# Fitting a helical minibinder to arsenate reductase

The surface this binder covers on arsenate reductase is a patchwork of loops and short stretches of helix. It offers prolines, leucines and valines to pack against, along with histidines and several positively charged side chains. The binder is an 82-residue helical miniprotein.

Target sequence: MSTLTLLHNPHCPTSVHALDALQHAGHEVTVRKYLLVAERLSEAEVRSLAERLQGDPPDALIRRDKKYKELGLDADGLDIDAVVAILVEHPALLQRPILDDGTAVMIGRPRTRAAEWAQTGRVS

Starting design: MNIKDIIIIIQDKIDDFYDKYIDKFVKNGNDTILQTLDDIITTLFTTARTIAKTGTDDDDAIKELIKLYDEAISKYIKILLA

Every structure and outcome here comes from computation, with no experiment behind it. Each variant is built on the best design so far and compared with it, and swaps always refer to binder residues.

## The contact face of helix 2

What happens when helix 2 takes D31R and R49I together?

Result: The modelled interface deteriorates sharply, and the starting design stays. D31 lies against target L36 and V37 and hydrogen-bonds to the backbone of V37 and A38, while binder R49 forms a salt bridge with target D20. The variant has no reliable pose, so the swaps cannot be assessed separately.

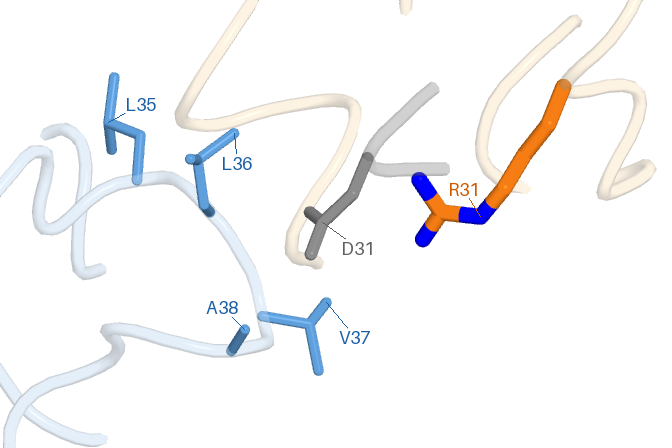
D31R laid onto the earlier pose near target L36, V37 and A38, with the old side chain gray, the new one orange and target residues blue. These views use one predicted model apiece and draw its polar contacts as dashes; some don't hold up in repeat predictions, and the text doesn't count them.

What does F45I, also on helix 2, do?

Result: It is predicted to stabilize the complex and is carried forward. F45 rests on target P13, whereas I45 meets target V16. Binder D19 also gains a salt bridge with target R63, although binder Y18 loses its hydrogen bond to target N9. The smaller, branched side chain may let the helices settle more comfortably.

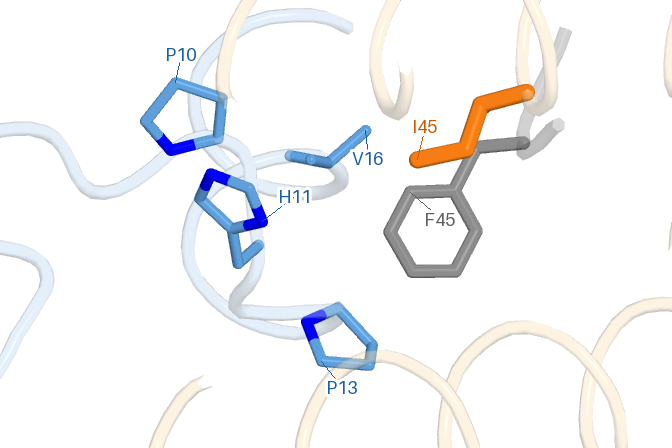
F45I beside target P10, H11, P13 and V16.

## Along helix 1

How does the pair D12I and V26N fare?

Result: The variant is far less likely to bind, by the model, and is dropped. D12 only grazes target P13, but V26 sits against target L35 and makes a backbone hydrogen bond to target R40. A polar asparagine may suit the leucine poorly, though without a credible pose either swap could be responsible.

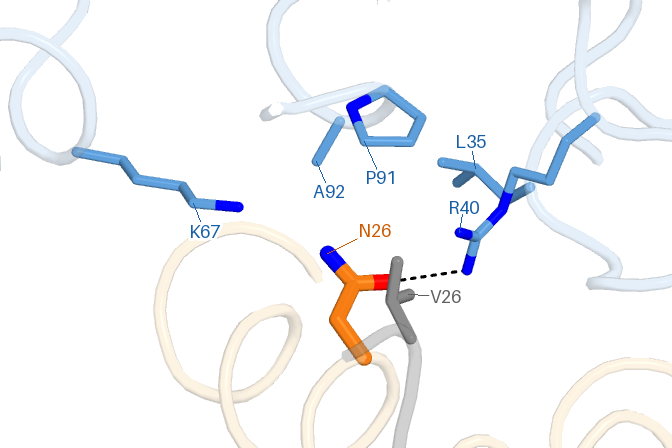
V26N among target L35, R40, P91 and A92.

What about I8E and D15E on helix 1, with Y76T on helix 3?

Result: The modelled interface improves, making this the best design so far. I8 has no lasting contact, while E8 forms a salt bridge with target R111. E15 keeps the aspartate's packing on target H11 and P13 and its salt bridge to target R96. T76 gives up the tyrosine's packing and hydrogen bond with target H11. The added charge pair plausibly helps, but no swap is tested alone.

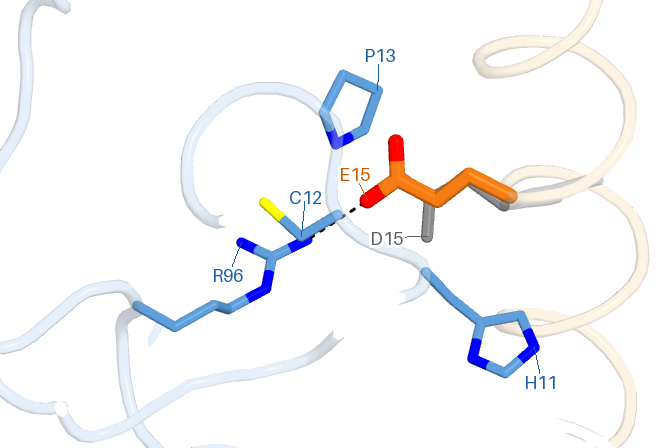
D15E beside target H11, P13 and R96.

What follows from E15Q alone?

Result: This is expected to be a weaker binder, so E15 stays. Glutamine still packs against target H11 and P13, but the salt bridge to target R96 becomes a hydrogen bond. Because the side chains are so similar in shape, the negative charge appears to be what matters.

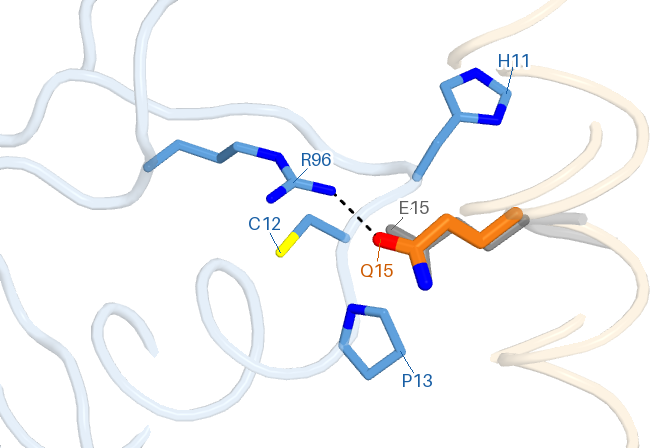
E15Q with target H11, P13 and R96.

## The target's histidines and their neighbours

How does the design respond to D38A on helix 2?

Result: The swap is predicted to destabilize the complex severely and is rejected. D38 packs against target P10, H11 and K33, hydrogen-bonding to H11 and forming a salt bridge with K33. Alanine still touches P10 and H11, with a backbone hydrogen bond to the histidine, but loses K33. Packing and backbone contacts seem unable to replace the carboxylate.

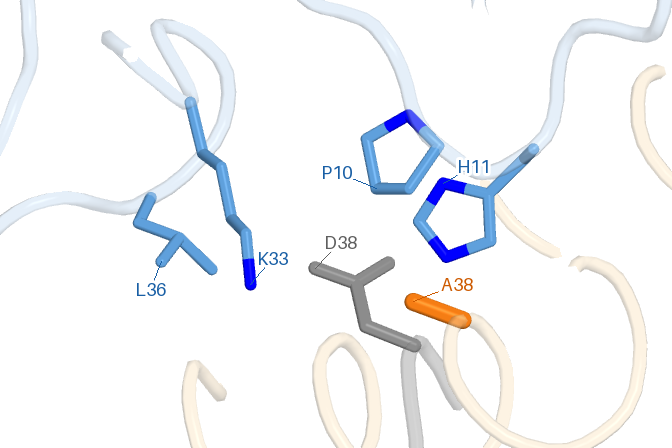
D38A near target P10, H11 and K33.

What if Q11E accompanies R49I?

Result: The modelled interface deteriorates, and neither swap is kept. Binder E11 retains the glutamine's contact with target P13, adds a hydrogen bond to target H17 and takes over the salt bridge to target R111 from binder E8. I49 touches target H17 and D20 but cannot pair with the acid as arginine does. Binder K53 picks up that salt bridge, yet the new contacts apparently do not cover the losses.

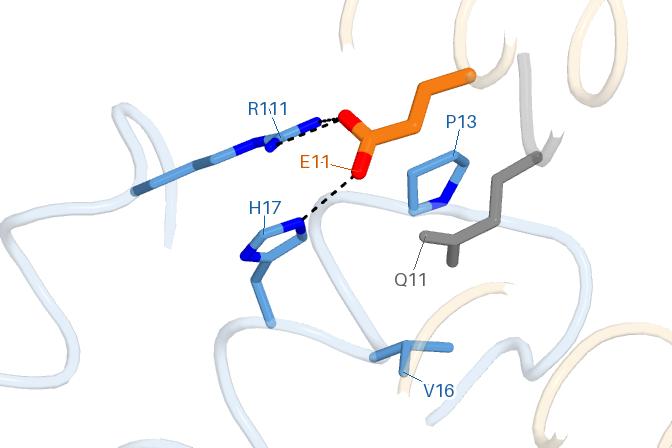
Q11E near target P13, H17 and R111.

Where do E15V and K20Y on helix 1, plus D31W on helix 2, lead?

Result: The variant is expected to be a much weaker binder and is set aside. No dependable pose emerges. Valine cannot reproduce E15's salt bridge to target R96, and bulky tryptophan probably fits poorly where D31 meets the backbone of target V37 and A38. Binder K20 only brushes target K66, so it has less to lose.

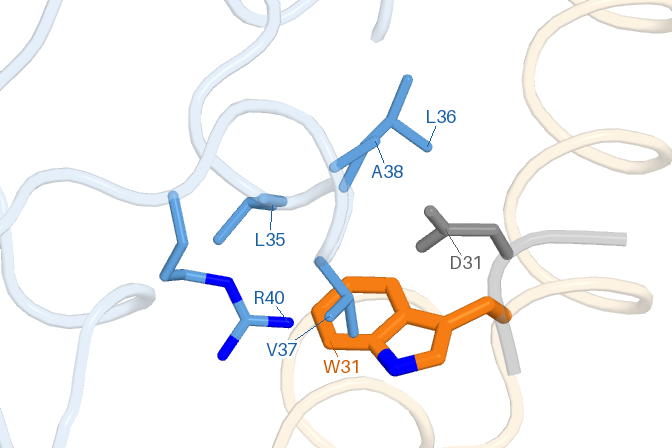
D31W laid onto the earlier pose beside target L36, V37 and A38.

What is the effect of E8D, D12L and R49M?

Result: By the model, binding becomes far less likely, and the swaps are discarded. With no reliable pose, the cause is uncertain. The shorter D8 may not reach target R111, methionine cannot make R49's salt bridge to target D20, and L12 replaces an aspartate that scarcely meets target P13.

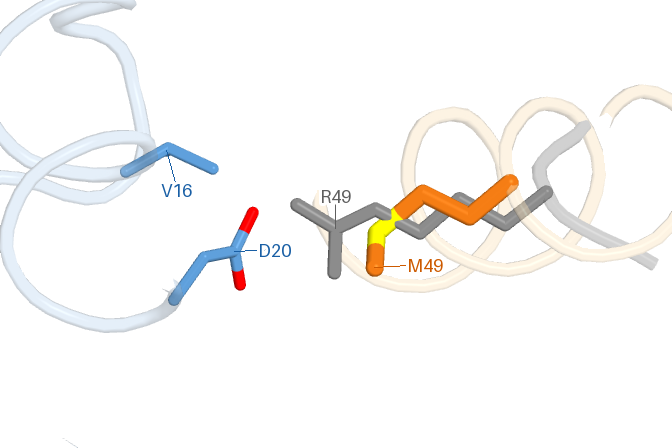
R49M laid onto the earlier pose near target V16 and D20.

How do D16K and I22V, both on helix 1, compare?

Result: The modelled interface is essentially unchanged, and the best design so far stands. Binder position 16 makes no persistent contact with either charge, and V22 only skims target K66 where I22 has no regular partner. Both positions seem peripheral in this design.

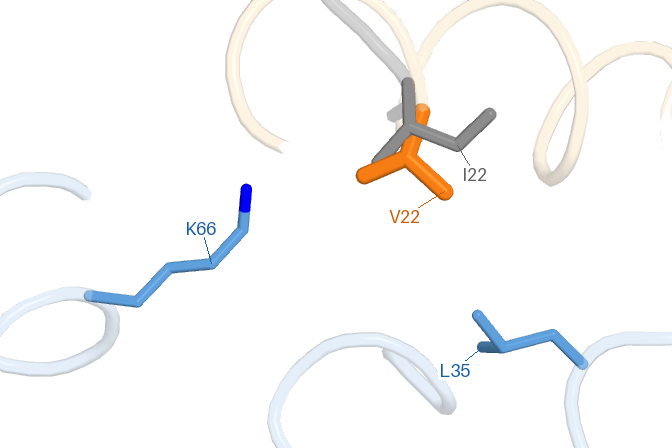
I22V near target L35 and K66.

What comes of combining Q11E with Q35L on helix 2?

Result: The pair is predicted to destabilize the complex greatly and is not adopted. Binder Q11 rests on target P13, and binder Q35 hydrogen-bonds to target K33, which a leucine side chain cannot do. That loss is a possible cause, but there is no trustworthy pose to check it against.

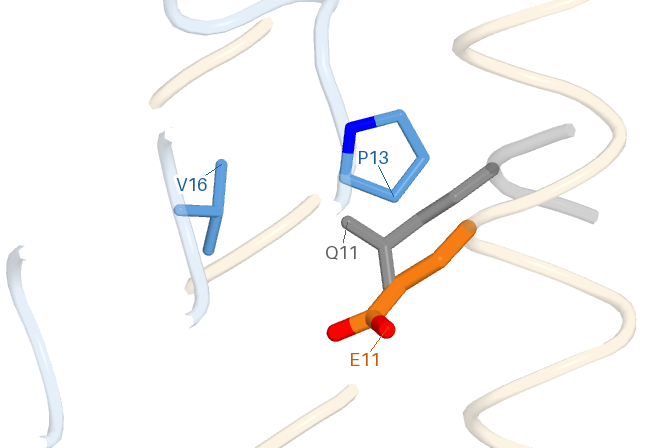
Q11E laid onto the earlier pose beside target P13 and V16.

And what does R49I do by itself?

Result: The modelled interface deteriorates steeply, so R49 remains. Isoleucine packs against target V16 and H17 but forfeits the salt bridge to target D20, and binder I41 loses contact with target P10. This spot appears to prefer a long, polar side chain. The milder decline when Q11E accompanies R49I suggests that the glutamate partly compensates.

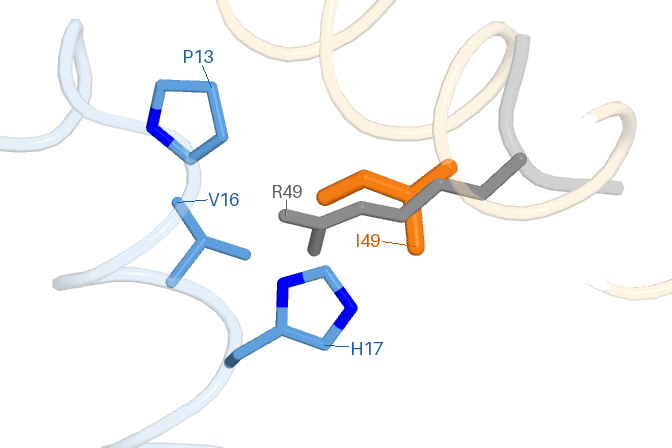
R49I near target P13, V16 and H17, with the old binder laid onto the new pose.

## Across helices 1 and 2

What happens with E15K, L34F and L37K?

Result: A much weaker binder is expected, and the variant is dropped. K15 would put a positive charge beside target R96. The other swaps alter L34, which packs against target L36, and L37, which makes a backbone hydrogen bond to target H11. Repulsion would fit the E15Q outcome, though the model offers no firm pose.

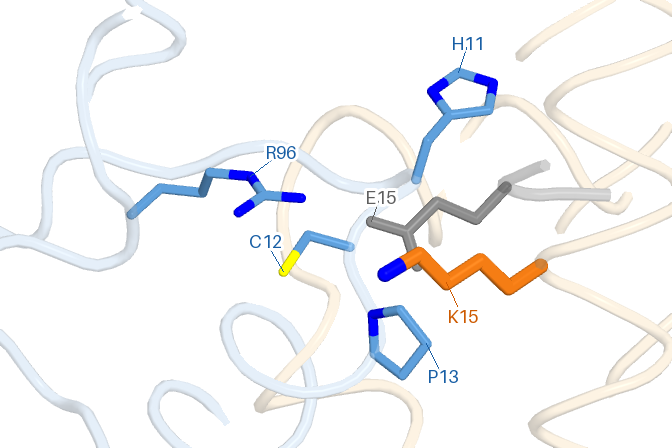
E15K laid onto the earlier pose near target H11, P13 and R96.

How about E8D, D19N and L34R?

Result: This variant is much less likely to bind, by the model, and is not retained. The swaps shorten the acid paired with target R111, neutralize the one paired with target R63, and place a charge against hydrophobic target L36. Any of these could contribute, and no convincing pose is found.

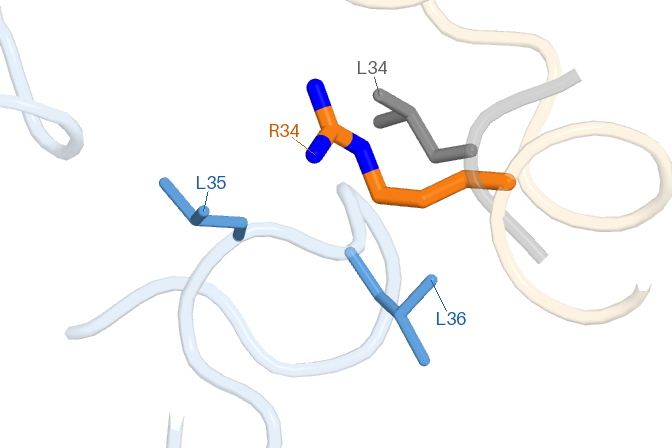
L34R beside target L35 and L36.

What do Q11Y, D23K and I45W do together?

Result: They are predicted to destabilize the complex, so none carries forward. Binder Y11 extends the contact with target P13 to H17. W45 keeps target V16, adds P13 and hydrogen-bonds to the backbone of target P10. K23, replacing an aspartate that hardly reaches target A92, pairs with target D65 but sits near the like-charged R63. Binder E15 and V26 lose packing on target H11 and P91, respectively, so the added bulk may shift the helices.

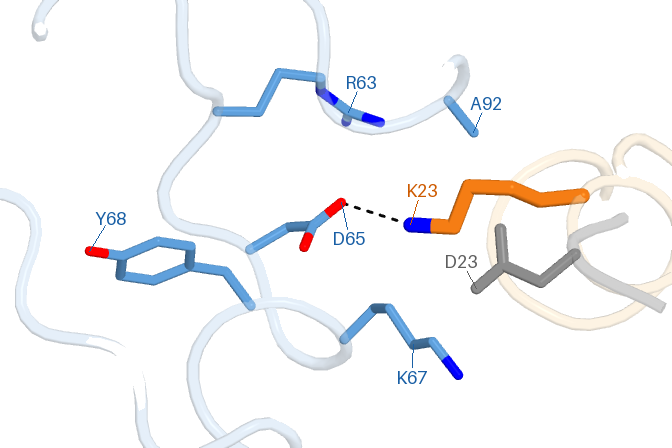
D23K among target R63, D65, K67 and A92.

What about Q11E with I41A on helix 2?

Result: The variant is expected to be a stronger binder and becomes the best design so far. Binder E11 adds packing and a hydrogen bond with target H17, and again replaces E8 as the partner of target R111. A41 keeps the isoleucine's contact with target H11 but releases P10. Binder I22 now reaches target H11, and binder E15 gains a salt bridge to target R109. Alanine may make room for this arrangement, though the credit belongs to the pair.

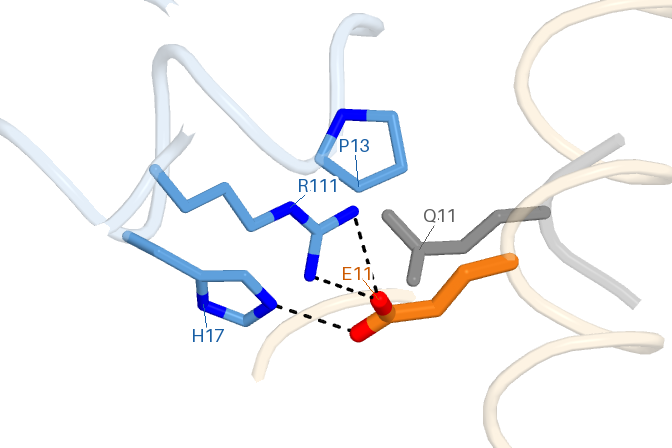
Q11E beside target P13, H17 and R111, with the old binder laid onto the new pose.

## Where helix 3 meets the target

How do I40V on helix 2 and T76Y on helix 3 fare?

Result: The modelled interface deteriorates sharply, and both are rejected. Binder position 40 has no sustained target contact before or after. Y76 regains its packing and hydrogen bond with target H11, but binder E11 loses target H17 and R111. The tyrosine may draw the binder into a less favorable position, although an indirect effect of V40 cannot be excluded.

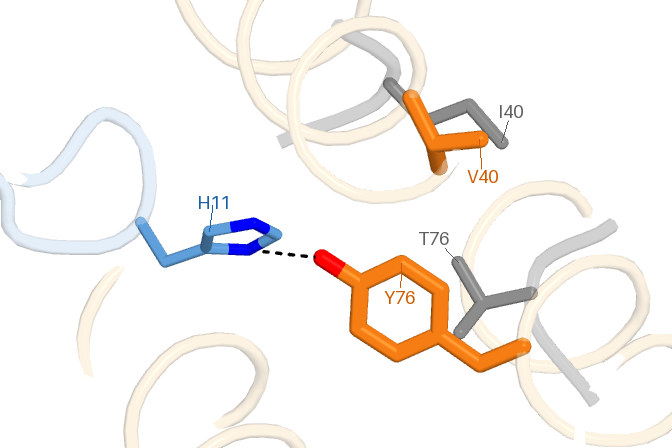
T76Y and I40V with target H11.

## What this surface asks of a binder

The best design overall carries I8E, Q11E, D15E, I41A, F45I and Y76T. Its modelled interface is confident and greatly improved over the start.

Final design: MNIKDIIEIIEDKIEDFYDKYIDKFVKNGNDTILQTLDDIATTLITTARTIAKTGTDDDDAIKELIKLYDEAISKTIKILLA

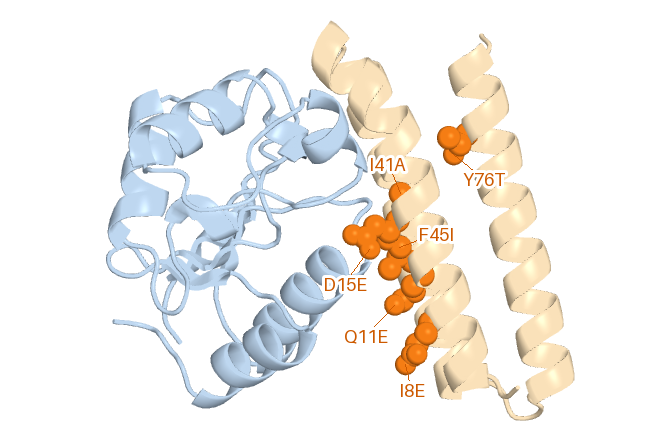
The final complex, with the target pale blue, the binder pale orange and side chains that differ from the start as orange spheres.

The predictions favor acids along helix 1, facing the target's arginines: E11 for R111, E15 for R96 and R109, and D19 for R63 and R96. The evidence is cleanest at position 15, while E11 features in an improvement only alongside A41.

Around target H11, they favor D38 as a hydrogen-bond partner, with packing from binder Y18, I22, A41 and I45. Isoleucine at 45, which also covers target P13 and V16, is preferred to phenylalanine. Binder V26 and L34 supply hydrophobic contact with target L35 and L36, and D31 meets the neighbouring backbone, though these positions are changed only in combinations. Position 49 favors arginine over isoleucine, and in the final design it hydrogen-bonds to target H17 instead of pairing with target D20.

The predictions argue against removing the charge at binder positions 15 or 38, or making 49 hydrophobic. More tentatively, they discourage large side chains at 31, 45 and 76, where even added contacts can accompany a poorer modelled interface.